User: What chemical problem does a binder face at this site on a Uma2 family endonuclease from Alphaproteobacteria?

Reply: It must match a strand's exposed backbone and the face of a nearby helix, where greasy side chains lie among acids, histidines and arginines. Covering the greasy patches risks burying polar groups without partners.

User: Here is the target: MATALKHLNADEFLLWAEGMDGRWELFDGVPVMMSPERVLHGATKGEVYAALRTAIRRAKLPCRAYPDGVAVRTSAKSTFQPDASVSCGRTPPIDALAIDDPVIVVEVLSPSTASIDHGPKLSGYFSLPSVEHYLILDPERRVVIHHKRGTGDAIETRELTDGVAKLDPPGFEVAVEAMFPPPSA

And the starting 90-residue minibinder: DVLFVFYLNGRYHFIRIRDFEMKDGSEKDTEVIIDGKKAKAEVKAKKEADGVYTVTMKLFDLDTGKFIAKYAQSVKKEGNTTTMLTRPLN

Backbone model:
Amino acid sequence: MATALKHLNADEFLLWAEGMDGRWELFDGVPVMMSPERVLHGATKGEVYAALRTAIRRAKLPCRAYPDGVAVRTSAKSTFQPDASVSCGRTPPIDALAIDDPVIVVEVLSPSTASIDHGPKLSGYFSLPSVEHYLILDPERRVVIHHKRGTGDAIETRELTDGVAKLDPPGFEVAVEAMFPPPSA
Amino acid sequence: DVLFVFYLNGRYHFIRIRDFEMKDGSEKDTEVIIDGKKAKAEVKAKKEADGVYTVTMKLFDLDTGKFIAKYAQSVKKEGNTTTMLTRPLN
Repeated sequence: MATALKHLNADEFLLWAEGMDGRWELFDGVPVMMSPERVLHGATKGEVYAALRTAIRRAKLPCRAYPDGVAVRTSAKSTFQPDASVSCGRTPPIDALAIDDPVIVVEVLSPSTASIDHGPKLSGYFSLPSVEHYLILDPERRVVIHHKRGTGDAIETRELTDGVAKLDPPGFEVAVEAMFPPPSA
Repeated sequence: DVLFVFYLNGRYHFIRIRDFEMKDGSEKDTEVIIDGKKAKAEVKAKKEADGVYTVTMKLFDLDTGKFIAKYAQSVKKEGNTTTMLTRPLN
């Protein structure tokens, strides 16, 4: 058996991952390669990113939406790649490998990731004080699970099948239907 | 189904209790996984008003039977939106 692998901190991981094939995340010091994606997952990532970007522009907010591939450093030993994110305020340097201050984080479920998205990532994202909203999209059920930061350790959770997700702060809303590809005919 | 999001042992947990009908007096005992270990969840609903419920959940270690924690969740249904907020009771 191989000896135990050395754990990485987030800074070591970001440099290490930049040189690696594939896409990687860091879970409590352990690098994990991301699974290949199905078409529905990829399409849904695109739709939610576009919906967020459009809504932010319409509301004229000083925020930026990011597509997948932009890492979020959640702690000294964890770094995730959400399917979409939004940060408000300062623009990152052009050579930044991660953002630290998302207000909104989005993950799109797949069969291989559901337990991670509902478990470790819930805790990881809300460990960042900037995170006000964590959206988990289920493209097969066309459901948005909206976790919103409450007072203390509480999280307010909504299960949305229609209508809008209200994202305040920073102060906009997105139609649930806009986050998913058109339904099959 | 009913969803619980709760804080225990320094982290957030999310569980879905399947096949739980939200009506006054609904009860379900089911097995869940907490921190990689099996637990028993005892879930009960009480109707407070139209579309408003309190759902309690007691967690017990499945192997030892020892009490872990107890939570109350306020549930409010408004149209097609269900809002849930879970707080510890101990």

How do they meet?

Reply: The binder's seventh strand pairs with the target strand around Thr157 and Glu159, while its first two strands reach from target Asp153 and Ile155 to the helix bearing Leu122 and Ser123. All structures and binding changes here are computed, not measured. Each step makes substitutions in the template, the best binder so far.

User: Take Leu3 to Gly, Tyr7 to Glu and Phe14 to Arg. The originals touch target Glu159, Asp153 and the His118/His147 pair, respectively. Does the variant retain less predicted affinity?

Reply: Yes, far less. Arg14 keeps target His118 and forms a salt bridge with Glu159, but Gly3 and Glu7 make no lasting contact. The lost packing probably outweighs the new charge pair.

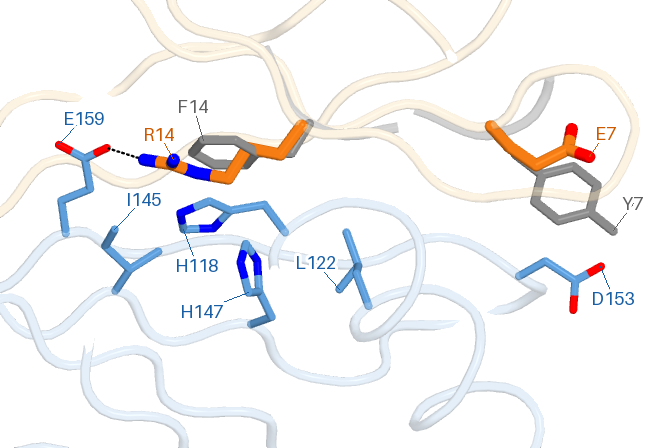
Binder Phe14 to Arg and Tyr7 to Glu near target His118, His147, Asp153 and Glu159, with old side chains gray, new ones orange and target residues blue. Throughout, dashed lines are the polar contacts of just the one model drawn; the text counts only contacts that most of the models share.

User: Consider Tyr12 to Phe, Thr83 to Phe and Leu85 to Ala. Tyr12 lies against target Leu122, Ser123, Phe126, Asp153 and Ile155, with hydrogen bonds to Ser123 and the Asp153 backbone. Thr83 meets target Glu156 and Arg158, and Leu85 meets Glu156. Is weaker binding predicted?

Reply: Yes, much weaker binding is predicted. Phe12 keeps the packing but, lacking a hydroxyl, loses the bond to target Asp153. Phe83 keeps its neighbours, while Ala85 leaves Glu156 and only grazes Ile155. These losses may outweigh a new backbone bond from binder Asn80 to target Thr161.

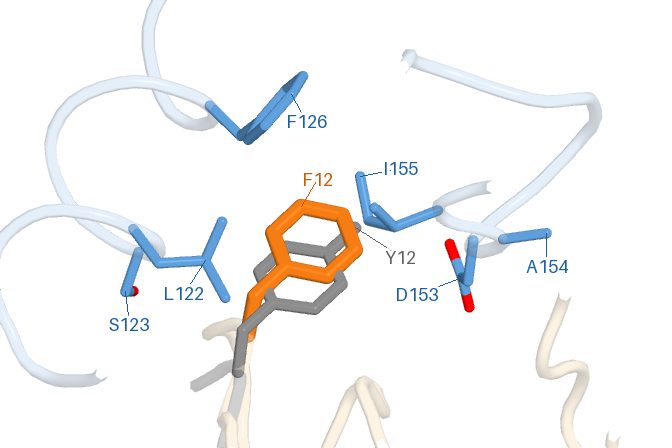
Binder Tyr12 to Phe among target Leu122, Ser123, Phe126, Asp153 and Ile155.

User: Are Leu3 to His, Tyr12 to Leu and Met84 to Leu favourable? Leu3 touches target Glu159, Tyr12 spans helix and strand, and Met84 rests on target Thr157, pairing backbones with it.

Reply: No, they are predicted to be very unfavourable, and no reliable bound arrangement emerges. Leucine lacks tyrosine's reach and hydroxyl, which may contribute.

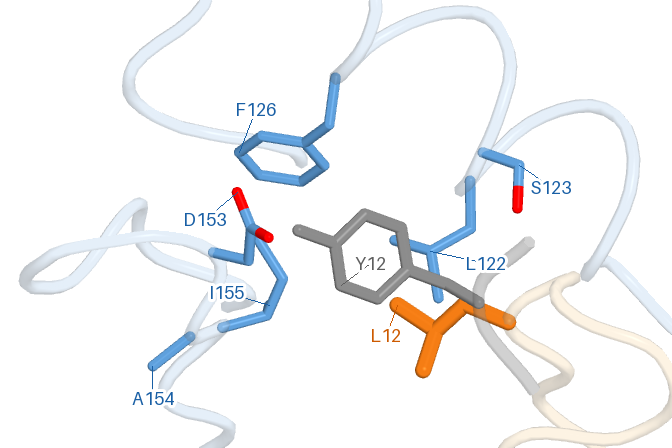
Binder Tyr12 to Leu beside target Leu122, Phe126, Asp153 and Ile155.

User: Tell me what Tyr12 to Thr, Arg16 to Glu and Thr81 to Ser do to predicted affinity. Besides Tyr12's contacts, Arg16 forms a salt bridge with target Glu159 near Arg141, and Thr81 touches target Arg158 and Leu160.

Reply: They lower predicted affinity sharply, leaving the binder's placement uncertain. Plausibly Thr12 is too short to replace the ring, and Glu16 repels target Glu159.

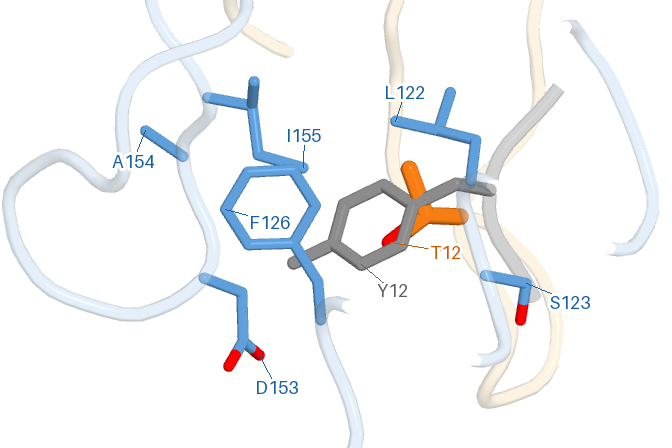
Binder Tyr12 to Thr near target Leu122, Ser123, Asp153 and Ile155.

User: Do His13 to Leu, Thr82 to Trp and Met84 to Gln strengthen modelled binding? His13 has no stable contact, while Thr82 and Met84 pair backbones with target Glu159 and Thr157.

Reply: No, modelled binding gets much weaker, with no dependable complex. A bulky tryptophan and a polar glutamine might disturb the strand pairing, though nothing separates their effects.

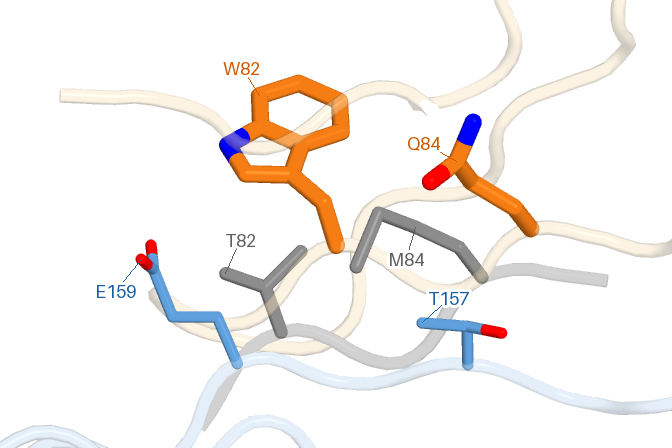
Binder Met84 to Gln and Thr82 to Trp opposite target Thr157 and Glu159.

User: Do Phe14 to Glu, Val43 to Leu and Met84 to Tyr sacrifice predicted binding strength? Phe14 sits against target His118 and His147, Val43 makes no contact, and Met84 covers target Thr157.

Reply: No, predicted strength improves, and this becomes the template. Tyr84 keeps the backbone bond and covers both target Thr157 and Glu159. Glu14 lightly brushes the histidines and their neighbours, Leu43 makes no contact, and binder Arg16 is no longer close to target Arg141. Broader packing and less repulsion could both help, but no substitution can be credited alone.

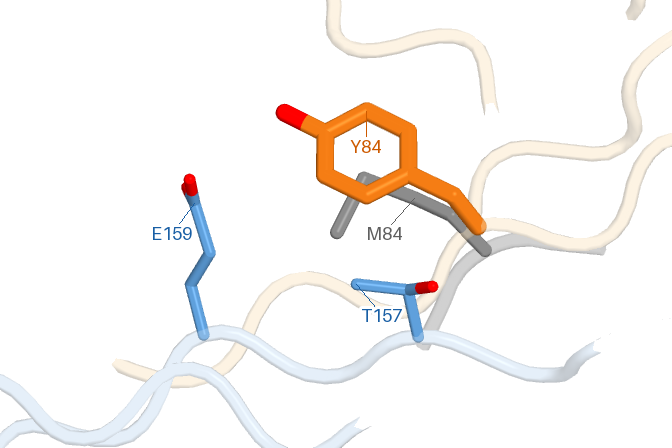
Binder Met84 to Tyr beside target Thr157 and Glu159.

User: Now Arg11 to Lys, Tyr12 to Phe and Thr82 to Val. Arg11 grazes target Ser123, Tyr12 bonds to Ser123 and Asp153, and Thr82 pairs with Glu159. Is less predicted affinity retained?

Reply: Yes, less. Lys11 and Val82 preserve their contacts, and Phe12 still binds target Ser123 through its backbone. Only the bond to Asp153 disappears, which suggests that the hydroxyl matters.

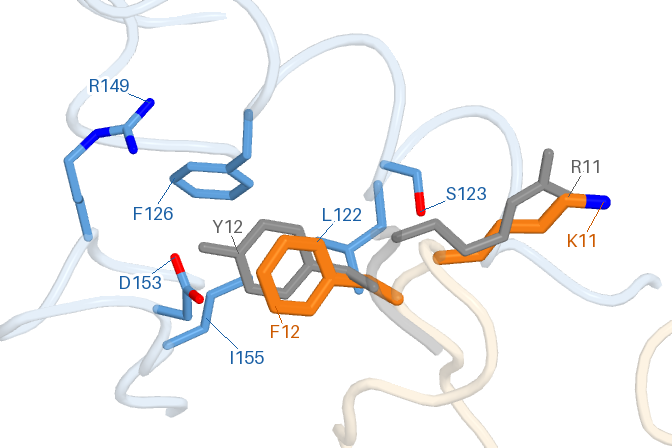
Binder Tyr12 to Phe and Arg11 to Lys near target Leu122, Ser123 and Asp153.

User: Is weaker binding expected from Tyr12 to Glu, Glu14 to Tyr and Tyr84 to Thr? The tyrosines cover target Leu122/Ile155 and Thr157/Glu159, and Glu14 skims the target histidines.

Reply: Yes, far weaker binding is expected, and the binder finds no convincing position. Removing both rings probably costs packing, and Glu12 would bring an acid toward greasy side chains and target Asp153.

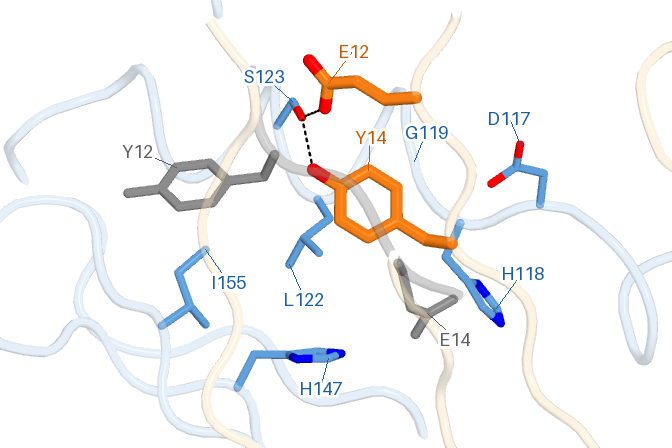
Binder Glu14 to Tyr and Tyr12 to Glu near target His118, Leu122, His147 and Ile155.

User: Are Val5 to Gly, His13 to Val and Glu14 to Gln favourable? Val5 touches target Ile155, His13 now grazes Leu122, and Glu14 lies near His118 and His147.

Reply: No, the prediction is strongly unfavourable. Gly5 and Val13 lose contact. Gln14 bonds to target Thr157, and binder Thr86 and Pro88 gain target Ile155 and Asp153. However, binder Tyr7 leaves Asp153, Tyr12 loses its Asp153 bond and Ser123 packing, and Arg16 again approaches target Arg141. The interface seems to shift, perhaps because glycine leaves a gap.

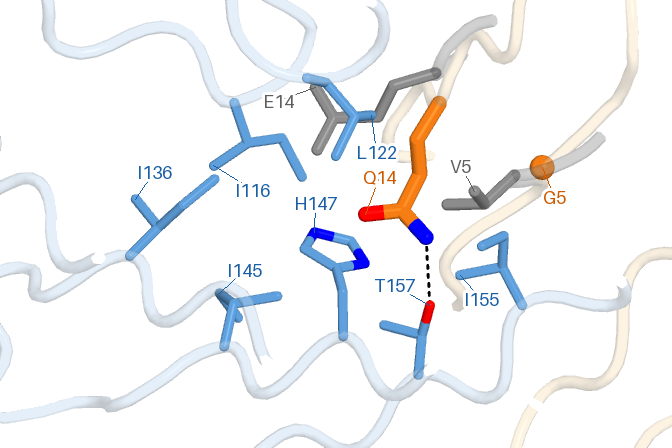
Binder Glu14 to Gln and Val5 to Gly near target His147, Ile155 and Thr157.

User: Tell me the effect of Tyr12 to Gln, Thr82 to Lys and Tyr84 to Asn. Tyr12 reaches target Leu122 and Asp153, while the others pair with Glu159 and Thr157.

Reply: Predicted affinity drops steeply, with no trustworthy docking. Amides can form hydrogen bonds, but presumably cannot replace two broad aromatic surfaces.

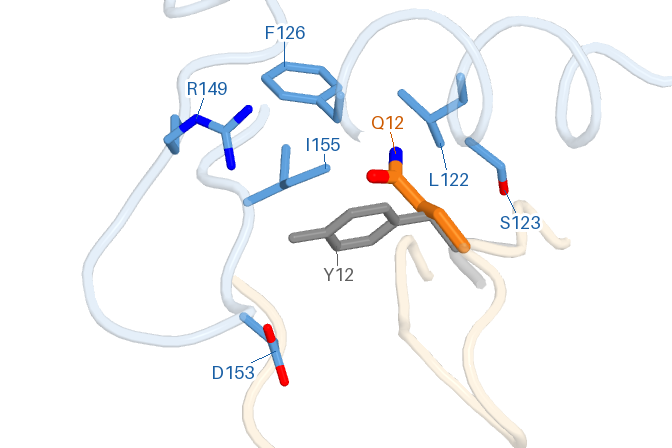
Binder Tyr12 to Gln, laid onto the earlier design's pose, near target Leu122, Asp153 and Ile155.

User: Do Arg11 to Glu, Arg16 to Leu and Tyr84 to Glu strengthen computed binding? Arg11 brushes target Ser123, and Arg16 and Tyr84 both engage target Glu159.

Reply: No, computed binding is much weaker and the complex is poorly defined. Target Glu159 would lose its positive partner and gain an acidic neighbour, a likely penalty.

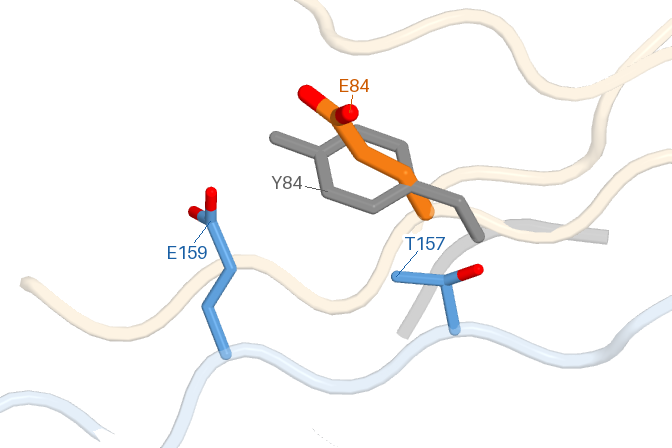
Binder Tyr84 to Glu, laid onto the earlier design's pose, beside target Thr157 and Glu159.

User: Do Tyr7 to Glu, His13 to Met and Glu14 to Asp sacrifice predicted strength? Tyr7 rests on target Asp153, while His13 and Glu14 lightly touch the region around Leu122.

Reply: Yes, much predicted strength is sacrificed. Glu7 again loses contact, and Met13 only skims the target. Asp14 touches target His118 and bonds to the Gly119 backbone, but sits near Asp117. Both new acids may suffer from nearby negative charge.

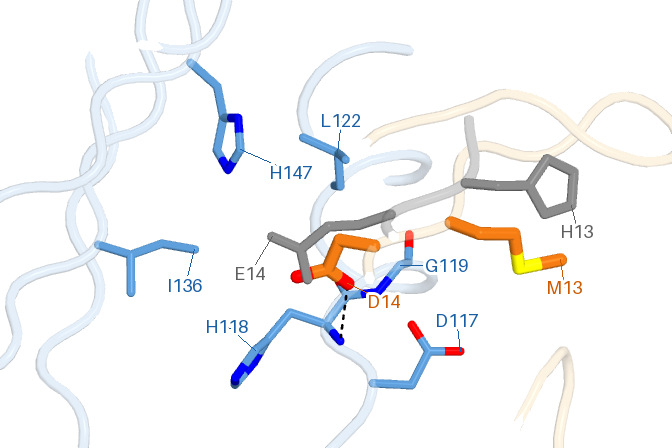
Binder Glu14 to Asp and His13 to Met near target Asp117, His118, Gly119 and Leu122.

User: Consider Val5 to Phe, Glu14 to Lys and Thr82 to Arg, whose originals meet target Ile155, the histidines and Glu159, respectively. Does the variant retain less predicted affinity?

Reply: Yes, far less, and its placement is unresolved. Phe5 may crowd target Ile155, and the added positive charges may suit the nearby histidines and arginines poorly.

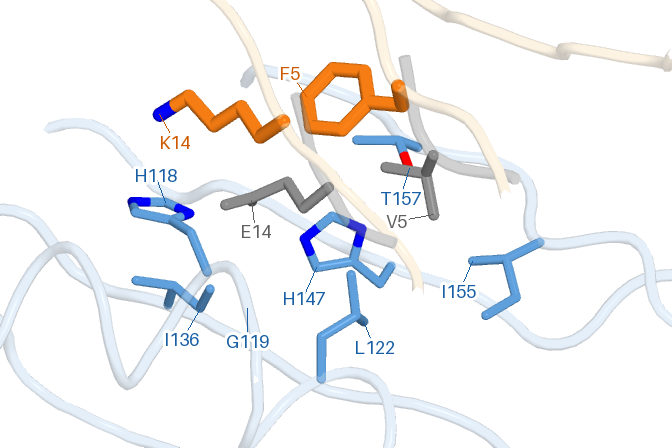
Binder Glu14 to Lys and Val5 to Phe near target His118, His147 and Ile155.

User: Is weaker binding predicted for Ala39 to Val, Phe67 to Leu and Thr82 to Ile? Only Thr82 contacts the target, through its backbone bond with Glu159.

Reply: No, better binding is predicted, and this becomes the template. Ile82 keeps that bond, while Val39 and Leu67 make no steady contact. These contacts do not explain the gain, though the binder's own fold might be steadier.

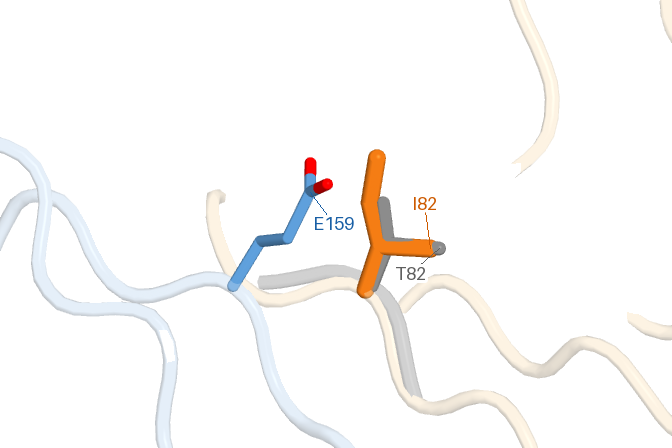
Binder Thr82 to Ile opposite target Glu159.

User: Are Leu8 to Arg, Arg11 to Lys and Tyr12 to Trp favourable? Leu8 has no contact, Arg11 grazes target Ser123, and Tyr12 reaches from Phe126 to Asp153.

Reply: No, they are predicted to be unfavourable. Arg8 and Lys11 add no contacts. Trp12 gains target Ala154 but loses Phe126 and the Asp153 bond, and binder Pro88 replaces Tyr7 against Asp153. A larger ring apparently cannot stand in for the hydroxyl.

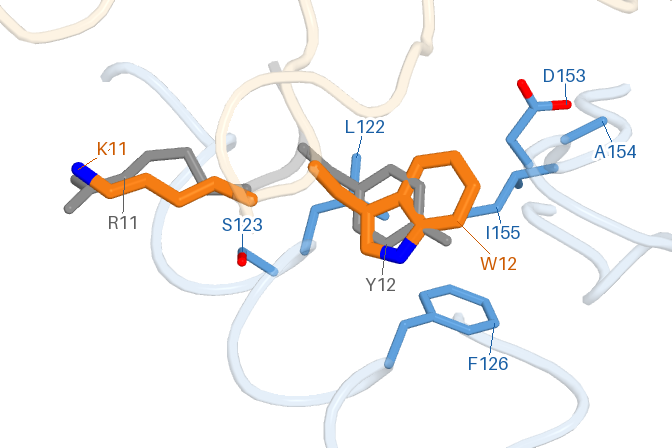
Binder Tyr12 to Trp and Arg11 to Lys near target Ser123, Phe126, Asp153 and Ala154.

User: Tell me what Tyr12 to Trp, Arg18 to Lys and Thr83 to Ile do. Tyr12 bonds to target Ser123 and Asp153, Arg18 has no contact, and Thr83 lies against target Glu156 and Arg158.

Reply: They lower predicted affinity greatly, and no clear binding mode remains. Tryptophan gave a milder loss before, so the accompanying substitutions probably matter, perhaps by putting greasy Ile83 between charged residues.

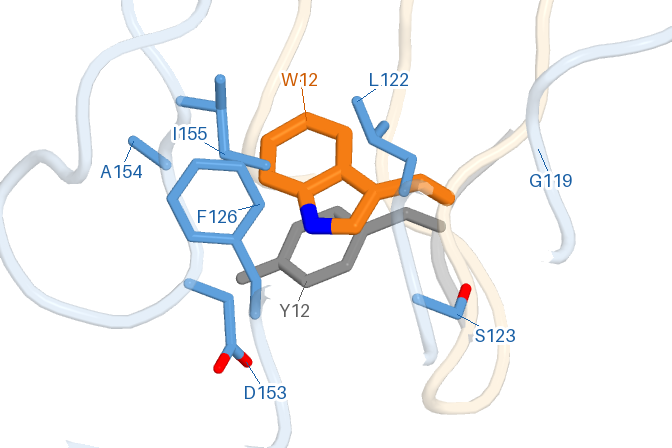
Binder Tyr12 to Trp, laid onto the earlier design's pose, near target Leu122, Phe126 and Asp153.

User: Which design comes out best?

Reply: The one carrying Phe14 to Glu, Ala39 to Val, Val43 to Leu, Phe67 to Leu, Thr82 to Ile and Met84 to Tyr. It is predicted to bind far better than the start, with a confidently modelled interface.

Its sequence is: DVLFVFYLNGRYHEIRIRDFEMKDGSEKDTEVIIDGKKVKAELKAKKEADGVYTVTMKLFDLDTGKLIAKYAQSVKKEGNTITYLTRPLN

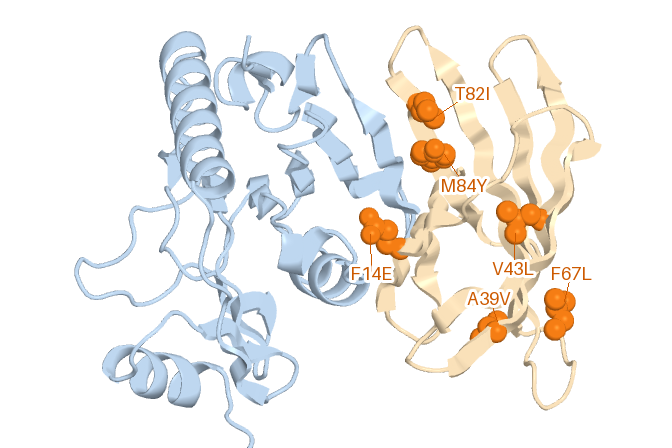
The whole final complex, with the target pale blue, the binder pale orange and side chains that differ from the start as orange spheres.

User: So what does this target want from a binder?

Reply: The predictions favor tyrosine at binder position 12, its ring against target Leu122, Phe126 and Ile155 and its hydroxyl apparently bonded to the Asp153 backbone. They also favor backbone pairing with target Glu159 and Thr157 through binder positions 82 and 84, best seen with isoleucine and tyrosine.

Around that core, the best design keeps compact Val5 on target Ile155, aromatic Tyr7 on Asp153 and positive Arg16 paired with Glu159. Its Glu14 now rests on target His118 and hydrogen-bonds to His147.

The predictions disfavor replacing Tyr12, glycine at binder positions 3 or 5, acids facing target Asp153 or Glu159, and bulky or positive side chains at binder position 82. Because substitutions always come in groups, each preference remains an inference.